Target, a DUF1971 domain-containing protein from Acidimicrobiia: MNIEIPGAAVPGRRTPVFTAESMPAALAKKHRTTVWAELVVLEGTVLFVDEESRNVAATAGSRVVIMPNTYHQVAPSGDAQFYVQFYEQGSP

Starting nanobody, numbered sequentially along its chain: QVQLVESGGGSVQAGGSLRLSCAASGSISSIAVMGWFRQAPGKEREGVAALFLDSGSTYYANSVKGRFTVSLDNAKNTVYLQMNSLKPEDTALYYCAAIPKKTGVYVGGSFKNYWGQGTQVTVSA

All structures and binding outcomes here were computed predictions, and none was measured experimentally.

## Mutant 1: Tyr106→Leu

Binder Tyr106, in CDR3, lay against target Val56, Arg63 and Val64 and made a backbone hydrogen bond with Arg63. Predicted affinity after Tyr106→Leu stood above that of the starting design, and this mutant became the parent. Leucine contacted target Val56, Ala58 and Val64, and its backbone paired with Val65 as well as Arg63. A compact aliphatic group probably suited this nonpolar patch and let the backbones align better.

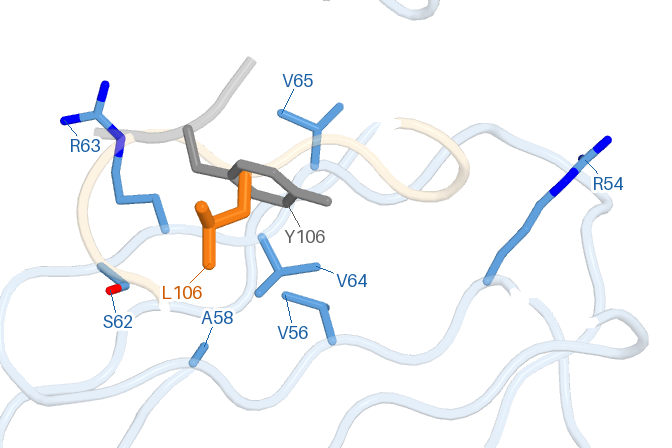
Tyr106→Leu near target Val56, Ala58 and Arg63 to Val65, with the old side chain gray, the new one orange and the target blue. Throughout, dashed lines are the polar contacts of just the one model drawn; the text follows the consensus of the predictions, so the two can differ.

## Mutant 2: Gly104→Glu

Binder Gly104, in CDR3, hydrogen-bonded through its backbone to target Ser62 and Arg63. With glutamate there, the predicted outcome was a steep decline in binding, and the parent was kept. The complex could not be modelled reliably, so crowding by the new side chain was only a possible explanation.

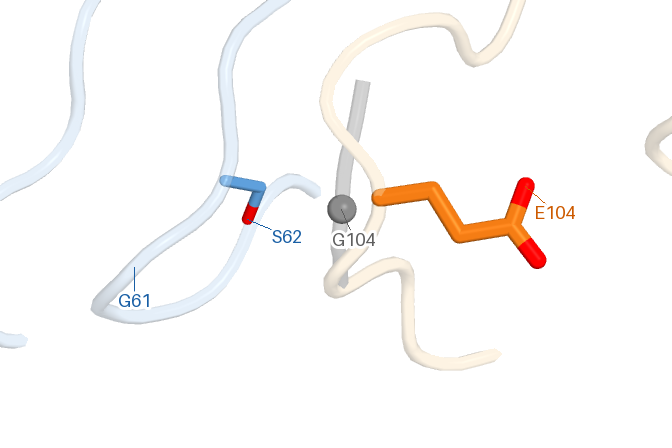
Gly104→Glu beside target Gly61 and Ser62.

## Mutant 3: Ser57→Gln

Binder Ser57, in CDR2, hydrogen-bonded to the backbone of target Gly78. The Ser57→Gln variant was predicted to bind less tightly than the parent and was dropped. Glutamine rested against target Ser77 without making that bond, perhaps because it was too long to place its polar group where the hydroxyl had been.

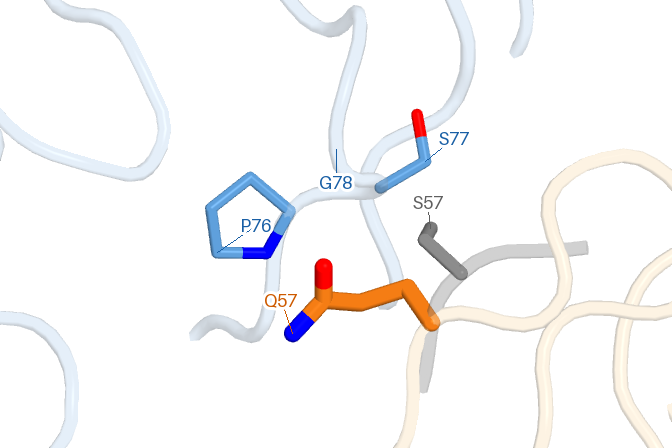
Ser57→Gln beside target Pro76, Ser77 and Gly78.

## Mutant 4: Tyr59→Phe

The ring of binder Tyr59, in CDR2, sat against target Ala75 and Pro76. Computed affinity after Tyr59→Phe exceeded the parent's, and the substitution was carried forward. Phenylalanine kept these neighbours and also reached target Met23 and Ala28. Losing a hydroxyl that had no evident partner probably let the ring settle into this hydrophobic site.

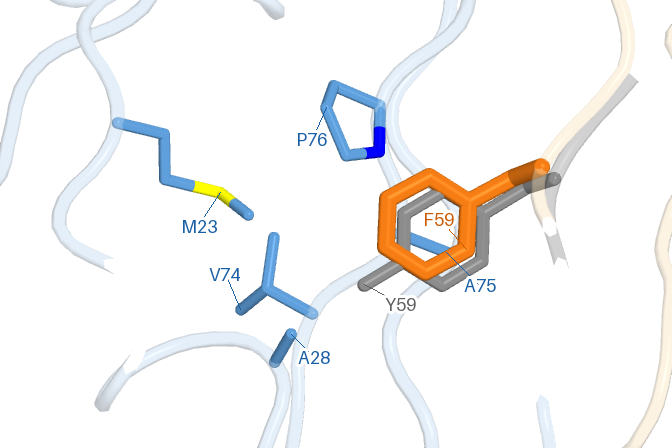
Tyr59→Phe among target Met23, Ala28, Ala75 and Pro76.

## Mutant 5: Ile99→Val

Binder Ile99, in CDR3, contacted target Leu47, Asn55, Val56 and Ala57. On shortening it to valine, the modelled outcome was a large decline in binding, so isoleucine stayed. Valine touched the same residues, and the contacts did not explain the loss, though the smaller side chain may have filled the space less well.

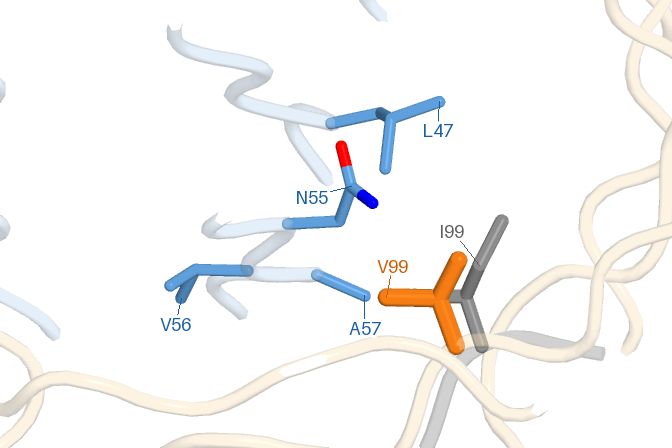
Ile99→Val against target Leu47 and Asn55 to Ala57.

## Mutant 6: Gly104→Tyr

Tyrosine replaced binder Gly104, whose backbone bonded to target Ser62 and Arg63. This variant was predicted to bind far less tightly than the parent and was discarded. Tyrosine only grazed those residues. Binder Val105 took over backbone pairing with target Arg63, while binder Leu106 lost that pairing and its contacts with target Ala58 and Val64, suggesting that the loop had slipped.

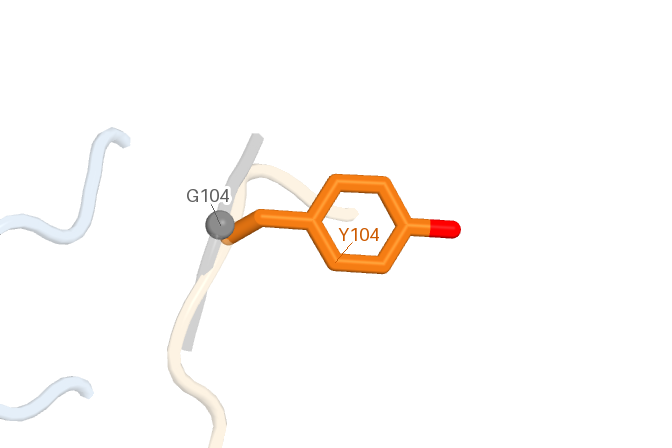
Gly104→Tyr, with no target residue near enough to be drawn.

## Mutant 7: Ile99→Leu

Binder Ile99, lying across target Leu47 and Asn55 to Ala57, was exchanged for its isomer. Predicted affinity after Ile99→Leu fell below that of the parent, which was retained. Leucine kept target Asn55 and Val56 but lost Leu47 and Ala57. Together with the valine result, this suggested that both the length and the branching of isoleucine mattered.

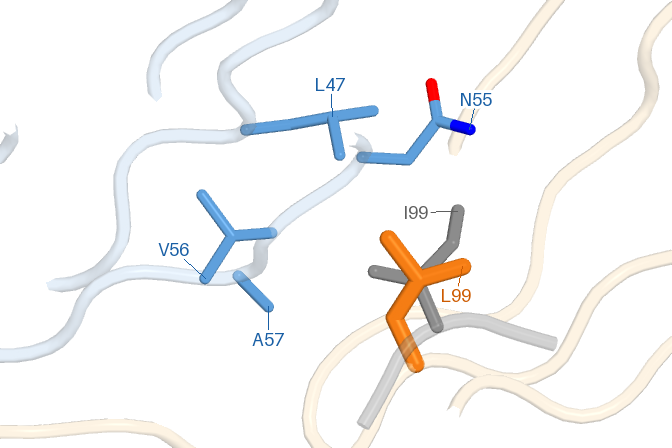
Ile99→Leu beside target Leu47 and Asn55 to Ala57.

## Mutant 8: Leu106→Gln

In this parent, binder Leu106 touched target Ala58 and Val64 and paired with the backbones of Arg63 and Val65. With glutamine in its place, the computed outcome was a decline in binding, and leucine remained. Only the backbone bond to target Arg63 survived at this position. A polar amide was probably a poor match for the nonpolar patch.

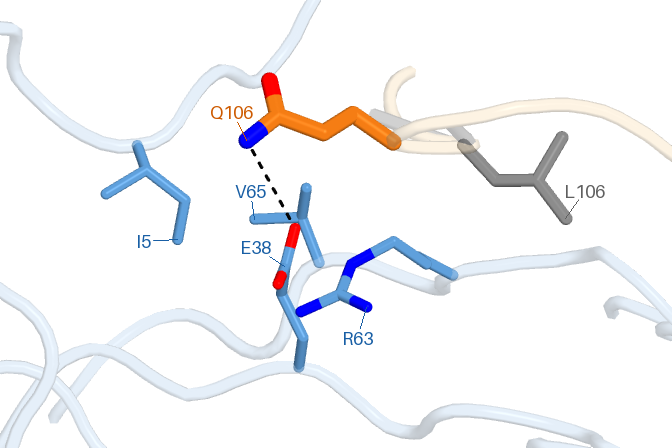
Leu106→Gln near target Arg63 and Val65, with the old binder overlaid on the new pose.

## Mutant 9: Gly104→Asn

Asparagine was placed at binder Gly104, the backbone partner of target Ser62 and Arg63. The variant was expected to bind much less tightly than the parent and was set aside. Its backbone still bonded to target Ser62, but both it and binder Leu106 lost their pairing with Arg63. Even a modest side chain appeared to disturb the loop.

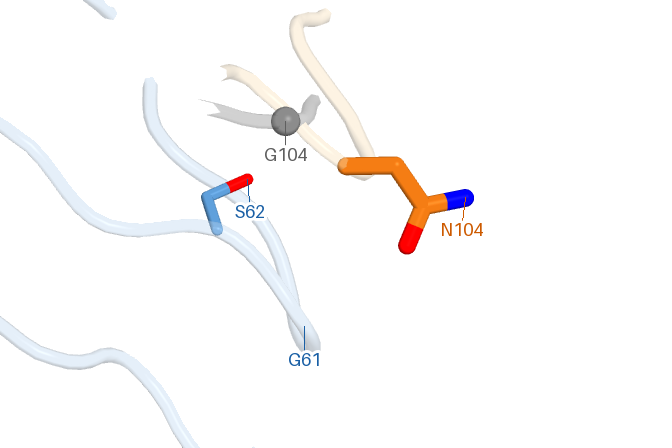
Gly104→Asn beside target Gly61 and Ser62.

## Mutant 10: Gly104→Asp

Binder Gly104, bonded to target Ser62 and Arg63, was changed to aspartate. Modelled affinity after Gly104→Asp stood below the parent's, and glycine was kept. Aspartate made no stable target contact, and binder Lys102 lost its backbone bonds to target Thr59 and Ser62. This stretch of the loop seemed to have lifted away, although the contacts did not explain why the penalty was milder than with asparagine.

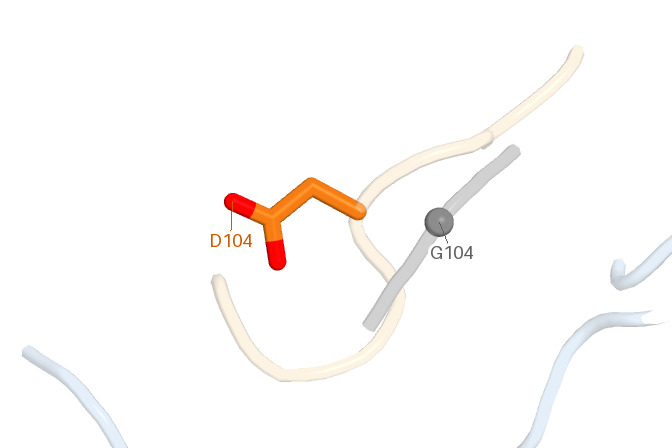
Gly104→Asp with the old binder overlaid on the new pose and no target residue within drawing range.

## Mutant 11: Phe59→Leu

Binder Phe59 nestled among target Met23, Ala28, Ala75 and Pro76. With leucine substituted, the predicted outcome was weaker binding, and the parent stood. Leucine only brushed target Leu47, Ala75 and Pro76, and the salt bridge from binder Glu44 to target Lys30 disappeared. Hydrophobicity alone seemed insufficient here without the reach of a ring.

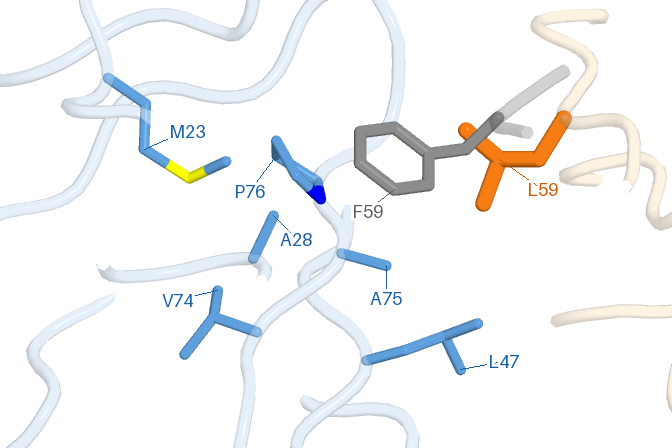
Phe59→Leu near target Met23, Ala28, Leu47, Ala75 and Pro76.

## Mutant 12: Phe111→Tyr

Binder Phe111, in CDR3, leaned on target Val56. The Phe111→Tyr variant was predicted to bind more tightly and became the new parent. The ring kept that contact, while hydrogen bonds formed from binder Thr103 to target Ser62 and from the binder Gly109 backbone to target Asp50. Binder Lys101 and Val107 lost contact with target Thr59 and Val65, respectively. The hydroxyl showed no target partner of its own, so it may have acted indirectly by adjusting the loop.

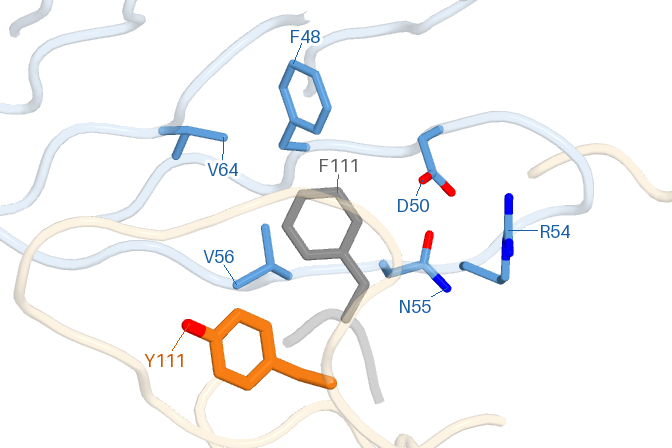
Phe111→Tyr near target Asp50, Arg54 and Val56.

## Mutant 13: Gly104→Gln

Binder Gly104, still bonded to target Ser62 and Arg63, was replaced by glutamine. Computed affinity after Gly104→Gln stood far below the parent's, and the mutant was dropped. Glutamine scarcely reached either residue, and binder Lys102 and Thr103 lost their bonds to target Ser62. As with the other replacements, the loop probably needed glycine's small size or backbone freedom.

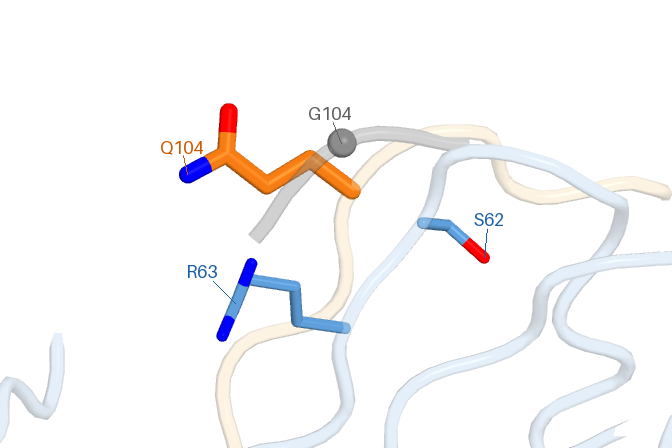
Gly104→Gln beside target Ser62 and Arg63.

## Mutant 14: Leu106→Gln

This substitution was repeated in the parent carrying Tyr111, where binder Leu106 contacted target Val56, Ala58 and Val64. The predicted outcome was a sharp decline in binding, and leucine again stayed. Glutamine preserved the backbone pairing with target Arg63 and Val65 and still touched Val64, but lost Val56 and Ala58. Backbone bonds apparently could not compensate for the missing hydrophobic contact.

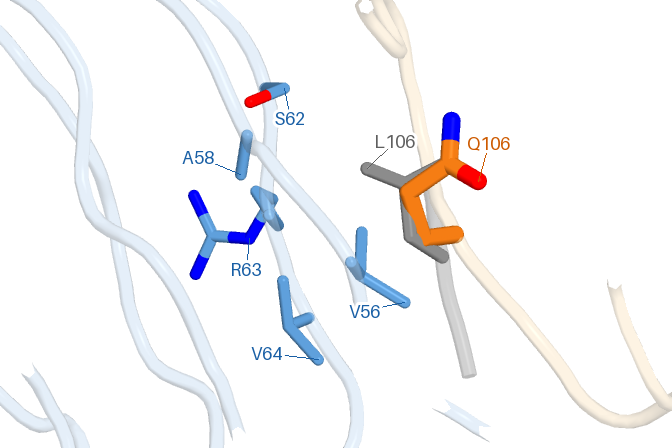
Leu106→Gln among target Val56, Ala58, Arg63 and Val64.

## Mutant 15: Lys102→Thr

Binder Lys102, in CDR3, touched target Val56 and bonded through its backbone to Ala57, Thr59 and Ser62. The Lys102→Thr variant was predicted to bind about as tightly as the parent and was not adopted. Threonine kept the backbone bonds and traded the Val56 contact for a side-chain hydrogen bond to the target Ala57 backbone. The main chain seemed to matter more here than the positive charge.

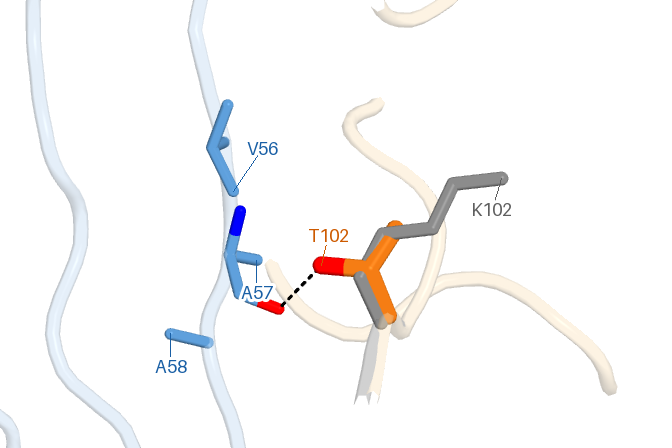
Lys102→Thr beside target Val56, Ala57 and Ala58.

## Mutant 16: Leu53→Val

Binder Leu53, in CDR2, had no consistent target contact. Expected affinity after Leu53→Val was lower than the parent's, so leucine was retained. Valine made no steady contact either, yet the bonds from binder Thr103 to target Ser62 and from binder Gly109 to target Asp50 were lost. An indirect effect on loop positioning was possible, but the cause remained unclear.

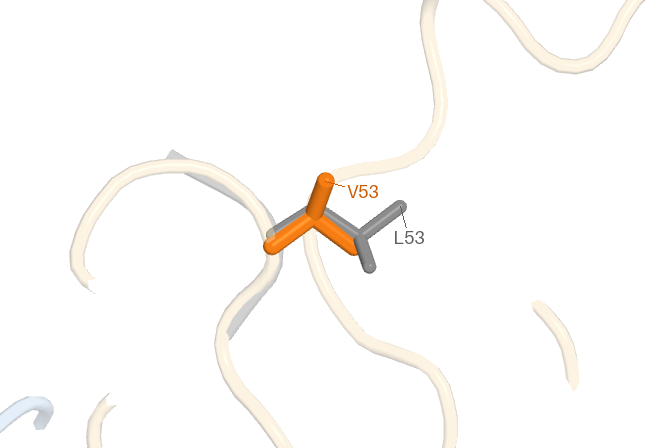
Leu53→Val, with no target residue close enough to show.

## Mutant 17: Ala50→Trp

Binder Ala50, in CDR2, made only glancing contact with target Leu47. With tryptophan there, the modelled outcome was a decline in binding, and the parent was kept. The indole contacted target Leu47, Val49 and Ala75, and binder Gly108 gained backbone pairing with target Val65, but binder Gly109 lost its bond to target Asp50. The added bulk may have displaced CDR3 enough to outweigh the new contacts.

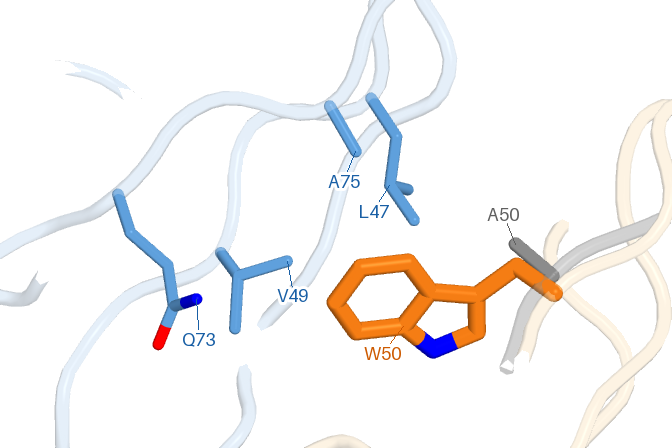
Ala50→Trp among target Leu47, Val49 and Ala75.

## Final design and target preferences

The best design was mutant 12, carrying Tyr59→Phe + Tyr106→Leu + Phe111→Tyr. It was predicted to bind far better than the start, with moderate confidence in the modelled interface.

Final sequence: QVQLVESGGGSVQAGGSLRLSCAASGSISSIAVMGWFRQAPGKEREGVAALFLDSGSTFYANSVKGRFTVSLDNAKNTVYLQMNSLKPEDTALYYCAAIPKKTGVLVGGSYKNYWGQGTQVTVSA

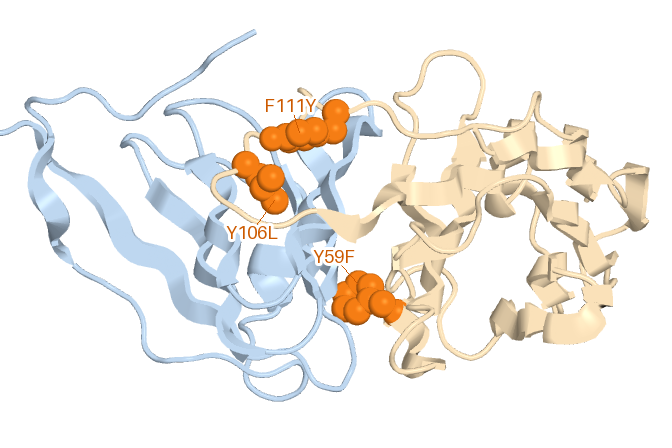
The final complex, with the target pale blue, the binder pale orange and the substituted side chains as orange spheres.

The predictions favored a CDR3 whose backbone ran closely along target Ala57, Thr59, Ser62, Arg63 and Val65, bonding through binder positions 102, 104 and 106. Position 104 was best left as glycine, while 102 accepted lysine or threonine. Around this pairing, they favored well-fitted side chains on the binder: isoleucine at 99 against target Leu47 and Asn55 to Ala57, leucine at 106 against Val56, Ala58 and Val64, and tyrosine at 111 over Val56.

In CDR2, phenylalanine was preferred at 59 for the site formed by target Met23, Ala28, Ala75 and Pro76, and serine at 57 for the target Gly78 backbone. Other contacts, never directly varied, included binder Phe52 against target Leu47 and Pro76, binder Asn113 with target Asn55, and the salt bridge from binder Glu44 to target Lys30.

The predictions disfavored every side chain tried at binder 104, a polar amide at 106 or 57, and tryptophan's bulk at 50. Even conservative hydrophobic swaps at 99, 59 and 53 lowered predicted binding, suggesting that precise shape mattered more than simply adding contacts.